The target is dihydrodipicolinate reductase from Alphaproteobacteria.

Target sequence: MKKFGFKFILFFLIASPIIASETTISERPDFENLVKDKKLERFLISLSVTSDGKIEGSAAGRDVSGDWNWIDGYFCRTLMWGERELKYNCQKVTFDGRRLRFISDRGAGQSASFALR

Starting nanobody, numbered sequentially along the chain: QVQLVESGGGLVQAGGSLRLSCAASGFTFGDYVMAWFRRAPGKEREFVAYISVRKDKTEYTDSVKGRFTISRDHAKNTVSLQMNSLRPEDTAVYYCAKIVFLGIFYVIYWGQGTRVTVSA

In silico complex, binder last:
Amino acid sequence: MKKFGFKFILFFLIASPIIASETTISERPDFENLVKDKKLERFLISLSVTSDGKIEGSAAGRDVSGDWNWIDGYFCRTLMWGERELKYNCQKVTFDGRRLRFISDRGAGQSASFALR
Amino acid sequence: QVQLVESGGGLVQAGGSLRLSCAASGFTFGDYVMAWFRRAPGKEREFVAYISVRKDKTEYTDSVKGRFTISRDHAKNTVSLQMNSLRPEDTAVYYCAKIVFLGIFYVIYWGQGTRVTVSA
């Protein structure tokens, strides 16, 4: 006996949700244009990322400072939080039209999403 | 393991008061804040108030300033939200949160929530 296959031809009306798409930011100039004269903000965190390669701001009441460079399509940075040095990391950057997302470990790790203010 | 248990929700008339309490257990490394968030029917969870671990800093969302007071009892490991002059728009499920920071990252531990209903 051959495999039976019933095939129903049914036209579905698909109601798609509104989905914010994210674009990978691959080029330094595109990244710089997004952060220029902006505060990157999330709960209790406010940062400035400046074209001279500096990170400045605060997180949970402690000073944040660091240096960044754009390397092979990634945001690579050092970071001090108060007196604590956080591990050097290269991050994939995406943008959805409202929020800038940094994904640790070249896109394989934890992420943090910031509003541009 | 951090665990948070809220209590004190209920039904109250507009102009009334309620006091929410959050019992925290579990050990936490690093800096953290305790906070209250709320979710009104059909809306996203929104920030209400926080208190820093050092108790010298509090902040409130604008709509509750002057009416709500967040406080902490270090001995009992509890955080409270005194809610005065309640309005129907304060109707929501209120969540206690512990927010633990490591630089620009954080982890949020949520309680189960306690329902507050303010009738006209």

All structures and effects described here are predictions from a structural model, plausible but untested by experiment.

The first mutant, D31Y in CDR1, is level by the score with the starting design, which remains our reference. The binder's D31 forms a salt bridge with target R62 and rests against W81. Tyrosine gives up the bridge and only grazes W81, while binder I104 loses contact with target I45. The contacts do not explain why these losses cost so little.

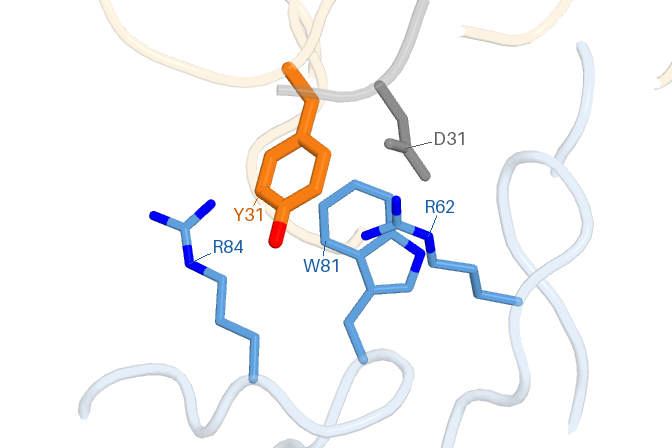
D31Y beside target R62, W81 and R84, with the old side chain in gray, the new one in orange and target residues in blue. Each close-up shows one of several predicted models, with close polar atoms joined by dashes; only those that persist from model to model count as bonds in the text.

G103T, in CDR3, is computed to be unfavorable. The glycine lies at the edge of contact with target I45, A59, W81 and L86, and with threonine the model finds no reliable placement for the binder. A side chain that branches so near the backbone may be too wide for this space.

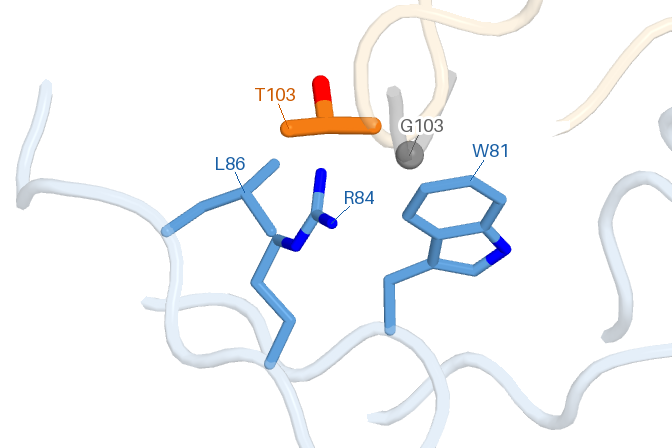
G103T with target W81, R84 and L86.

F105Y, also in CDR3, comes out ahead in the prediction and becomes the reference. The ring still lies against target Q110, S111 and A112, and now reaches L86. Tyrosine also forms hydrogen bonds with target R77, Q91 and S104. The likely lesson is that a ring ending near polar groups can profit from a hydroxyl without sacrificing its packing.

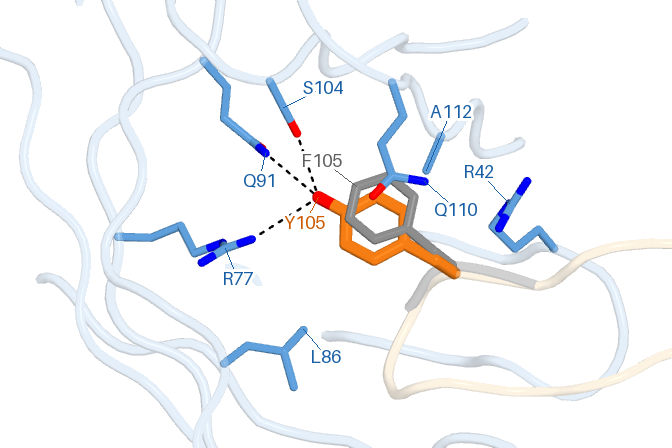
F105Y with target R42, R77, L86, Q91, S104, Q110 and A112.

Against this new reference, D31I is inferior by the score. The salt bridge to target R62 disappears, and isoleucine finds no lasting partner. In CDR3, L102 also loses target R84, and I104 loses target L47. Since tyrosine removes the same bridge without penalty, charge alone is an unlikely explanation; isoleucine's shape or the changes in CDR3 may matter.

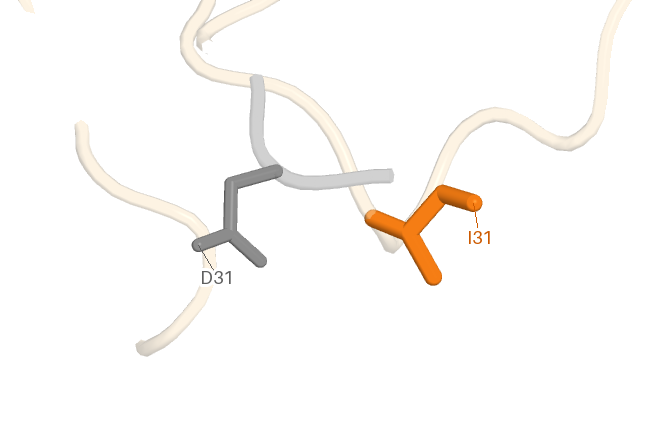
D31I, with the old binder laid onto the new pose and no target residue near enough to draw.

The CDR3 mutation F101I is predicted to be severely damaging. Phenylalanine spans a hydrophobic patch made of target F43, L44, I45, A60 and W81, whereas the shorter isoleucine reaches only A60 and W81. The binder's L102 and I104 lose contacts as well, suggesting that the ring both covers the patch and helps seat the loop.

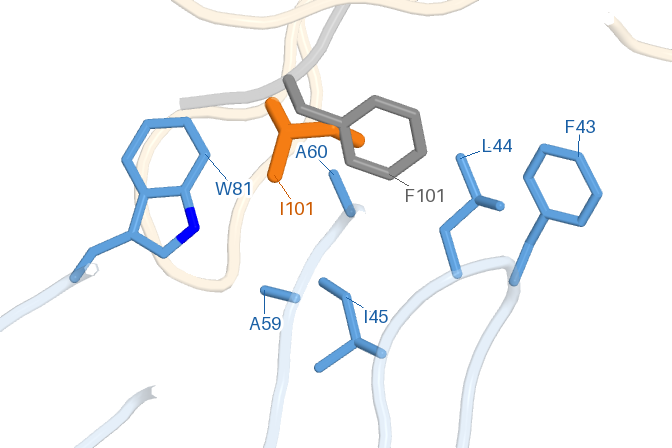
F101I with target F43, L44, I45, A59, A60 and W81.

Y106G comes out far behind in the prediction. This CDR3 tyrosine leans on target R42, F43 and I45, and with glycine there is no dependable bound arrangement. Glycine removes the packing surface and frees the backbone, and either change could unsettle the loop.

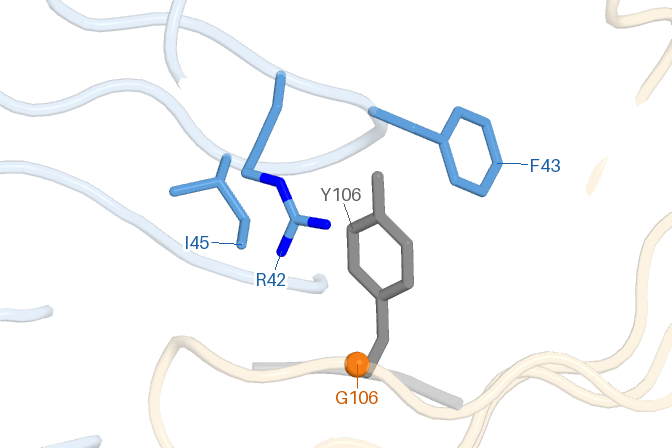
Y106G with target R42, F43 and I45.

The combination of D31Y, Y105N and Y106F is computed to be strongly unfavorable. It alters the residues that pair with target R62, hydrogen-bond to R77, Q91 and S104, and cover R42, F43 and I45. The resulting complex is too uncertain to read. D31Y is neutral alone, which casts suspicion on the CDR3 mutations, but their effects cannot be separated.

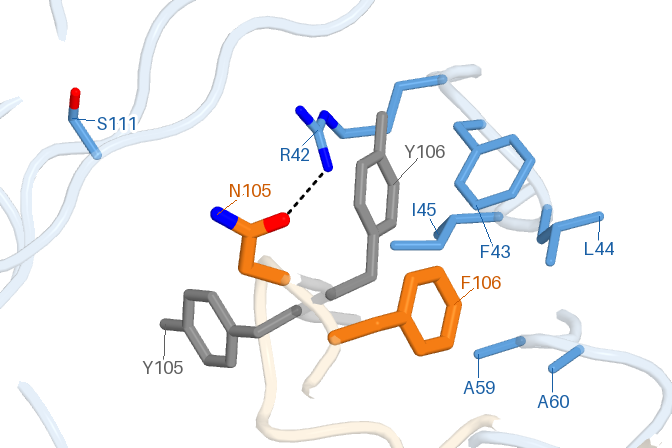
Y105N and Y106F with target R42, F43, L44, I45, A59, A60 and S111.

G103A is superior by the score and joins F105Y in the reference. Where glycine only skims the surface, alanine's methyl group settles against target W81 and L86. Taken with the threonine result, this suggests a small hydrophobic gap that accepts a methyl more readily than a branched, partly polar group. Alanine may also stiffen the loop.

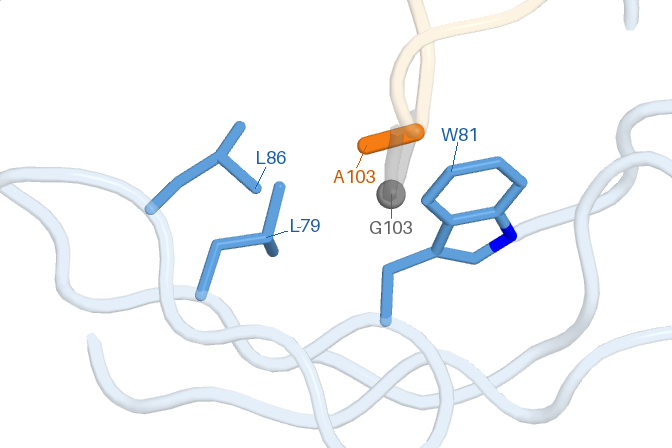
G103A with target L79, W81 and L86.

In CDR2, S52F is predicted to be tolerated, with no gain, so the reference stands. Serine has no consistent partner, while phenylalanine reaches target A60. An added contact need not improve a design, and here the ring may bury too little surface to matter.

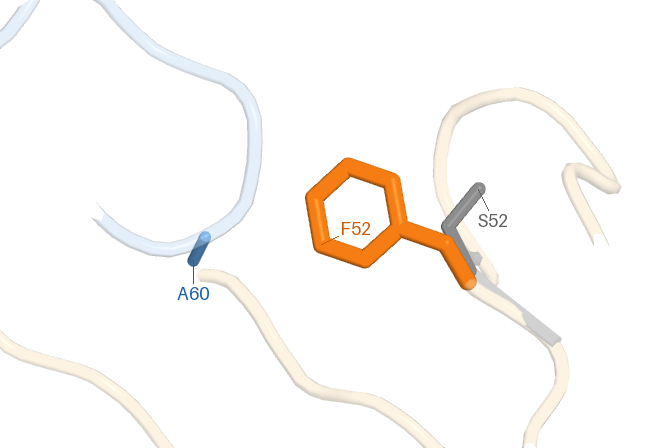
S52F with target A60.

Together, S52F, F101Y and L102E are predicted to be advantageous, and all three are carried forward. F52 now lies against target L44 and A60. Y101 keeps the ring's contacts with target L44, I45, A60 and W81 and adds a hydrogen bond to the backbone of F43. At binder position 102, leucine's contact with target W81 gives way to a salt bridge from glutamate to R84. Because S52F is neutral alone, the new polar interactions are plausible sources of the gain, but no single mutation can be credited.

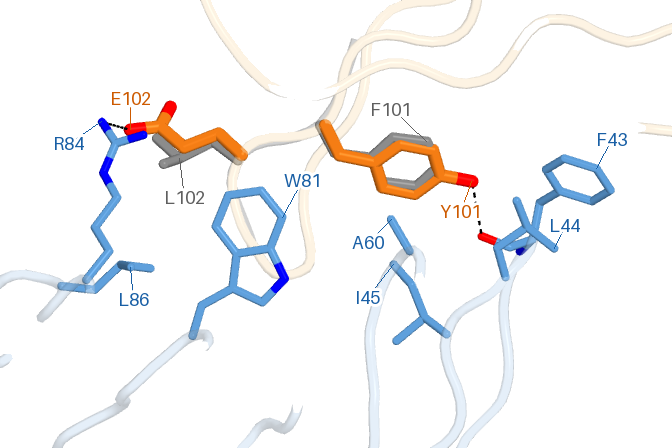
F101Y and L102E with target F43, L44, I45, A60, W81, R84 and L86.

A103M falls behind this reference in the prediction. Methionine retains target W81 and L86 and extends to R84, but binder E102 loses its salt bridge to that arginine, and binder Y105 loses its hydrogen bond to target S104. The longer side chain seems to gain its contact at its neighbors' expense.

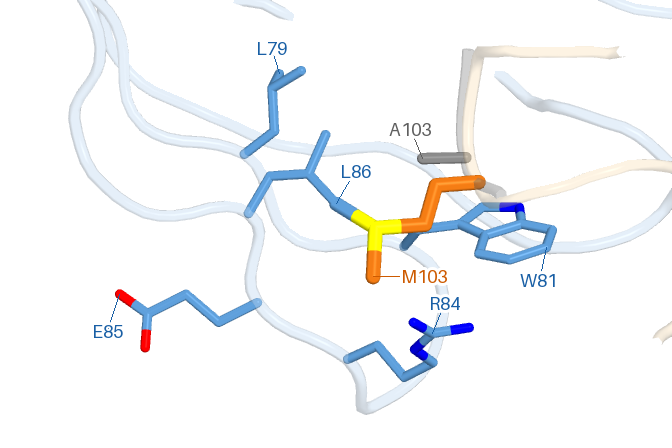
A103M with target L79, W81, R84, E85 and L86.

By the score, Y101W is far inferior. Tryptophan covers the same hydrophobic patch but lacks the hydrogen bond to the backbone of target F43, and the binder's framework residue F37 loses its contact with F43. Phenylalanine serves here without that bond, so the larger ring probably adds a problem of fit.

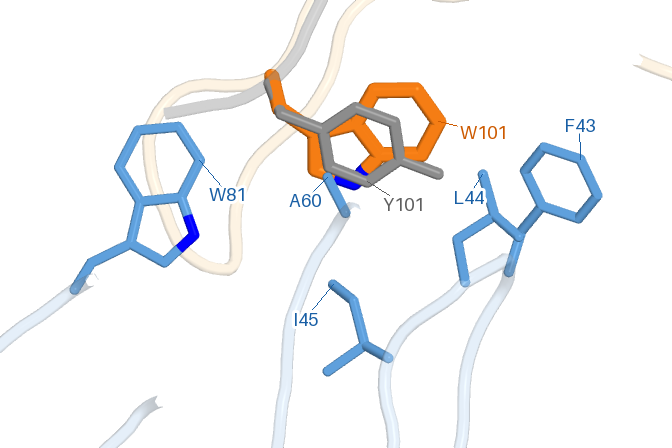
Y101W with target F43, L44, I45, A60 and W81.

A mutant carrying F52Y, Y101T and E102S is predicted to be very damaging. Y52 gains hydrogen bonds to the target backbone at A60 and G61, and binder Y106 gains one at F43. However, T101 holds only target A60 and W81, S102 cannot form the salt bridge to R84, and Y105 loses its bond to target S104. The new hydrogen bonds apparently cannot offset these losses. The retreat from the hydrophobic patch resembles that of F101I.

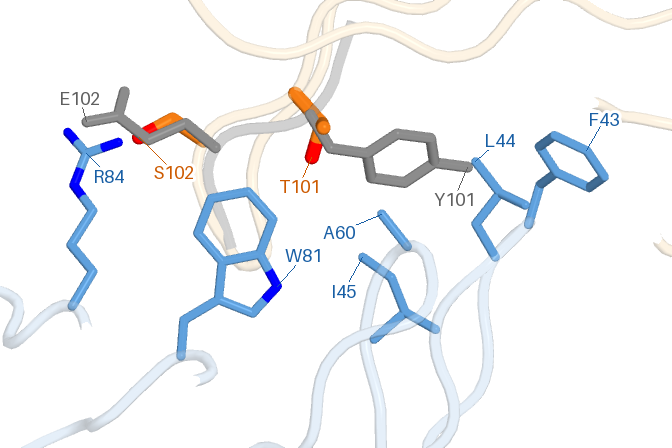
Y101T and E102S with target F43, L44, I45, A60, W81 and R84.

F52Y alone is computed to be neutral and is not kept. Tyrosine stays against target A60 and exchanges the contact with L44 for a hydrogen bond to the A60 backbone. This even trade points to positions 101 and 102 as the likely source of the preceding mutant's penalty.

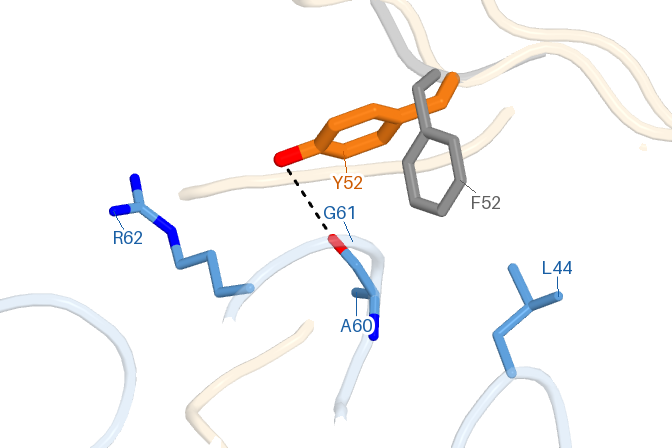
F52Y with target L44, A60, G61 and R62.

Y106M comes out even in the prediction, leaving the reference unchanged. Methionine keeps the contact with target R42 but lets go of F43 and I45, and binder Y105 loses its bond to target S104. An aromatic ring thus appears dispensable here. The contrast with glycine suggests that what counts is a side chain that reaches R42 or restrains the backbone.

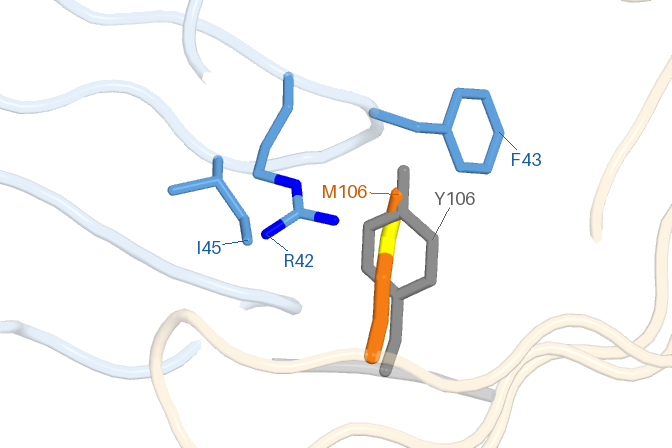
Y106M with target R42, F43 and I45.

F52I is computed to be favorable and enters the reference. Isoleucine only brushes target L44, A60 and G61, and the bond from binder Y105 to target S104 is lost. Elsewhere in CDR2, however, K55 gains a hydrogen bond to the backbone of target G61, and R54 comes to rest against target R62. A smaller residue at 52 may let the rest of the loop approach more closely.

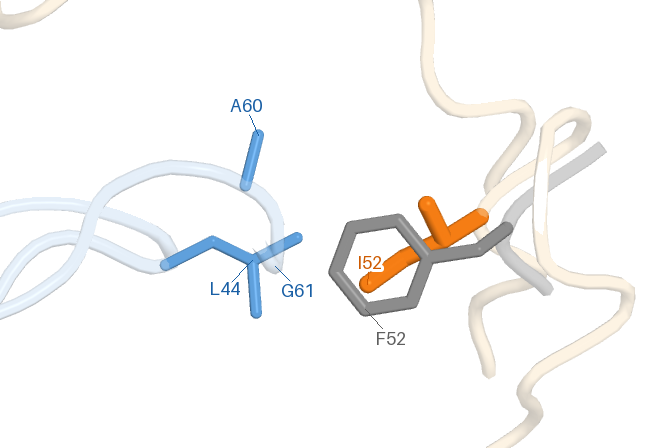
F52I with target L44, A60 and G61.

R54Q is predicted to be tolerated without benefit, so arginine stays. Glutamine removes a positive charge from beside target R62, but also gives up the packing against it. Binder K55 loses its bond to target G61, while I52 gains contact with target A60. Relief of repulsion and loss of contacts may roughly cancel.

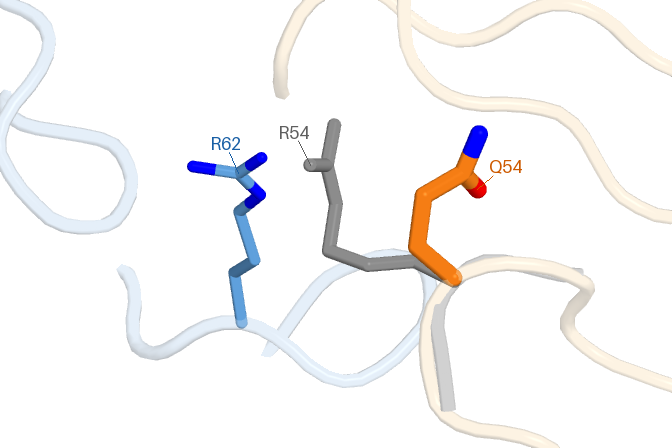
R54Q with target R62.

Combining Y50D, K55L and Y101I gives a mutant that is greatly inferior by the score. In CDR2, D50 scarcely reaches target F43 and L44, which tyrosine covers, and L55 lacks the hydrogen bond to target G61. I101 again holds only target A60 and W81. A new bond from binder R54 to the backbone of target A60 does not compensate. Given F101I, losing the ring at 101 could be enough, although the other mutations may contribute.

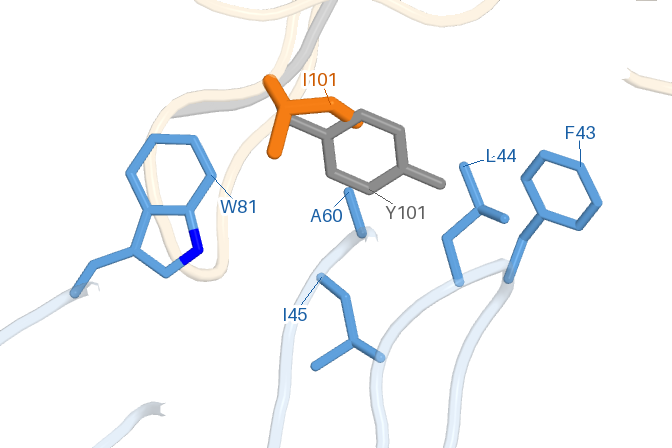
Y101I with target F43, L44, I45, A60 and W81.

The best design is the reference established by F52I. Relative to the start it carries S52I, F101Y, L102E, G103A and F105Y, and it comes out far ahead in the prediction, with a confidently modelled interface.

Final sequence: QVQLVESGGGLVQAGGSLRLSCAASGFTFGDYVMAWFRRAPGKEREFVAYIIVRKDKTEYTDSVKGRFTISRDHAKNTVSLQMNSLRPEDTAVYYCAKIVYEAIYYVIYWGQGTRVTVSA

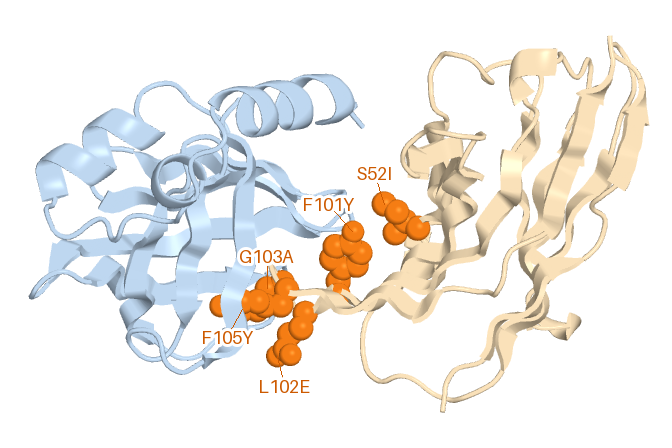
The whole final complex, with the target in pale blue, the binder in pale orange and side chains that differ from the start as orange spheres.

The predictions favor a binder that covers the target's hydrophobic surface at F43, L44, I45, A60 and W81, chiefly through CDR3. Binder position 101 calls for a six-membered aromatic ring, with tyrosine also able to bond to the target backbone. Binder V33, F37, F47, Y50 and I99 surround target F43 and L44. Binder I104 makes a backbone hydrogen bond to target R42 and contacts I45, L79 and F114, although its importance is not tested by mutation.

Around this core, the favored binder residues are a small alanine at 103, a substantial side chain such as tyrosine or methionine at 106, and tyrosine at 105. In the final complex Y105 retains its packing on target Q110, S111 and A112 but not its earlier hydrogen bonds, so their role is uncertain. The acidic D31 and E102 complement target R62 and R84, though tyrosine is tolerated at 31 and the effect of E102 is never isolated. In CDR2, isoleucine at 52 is preferred to an aromatic ring, apparently because it lets its neighbors engage.

The predictions disfavor shrinking or enlarging the ring at 101, threonine or methionine at 103, glycine at 106 and isoleucine at 31. Extra hydrogen bonds at the rim do not rescue mutants that uncover the hydrophobic center.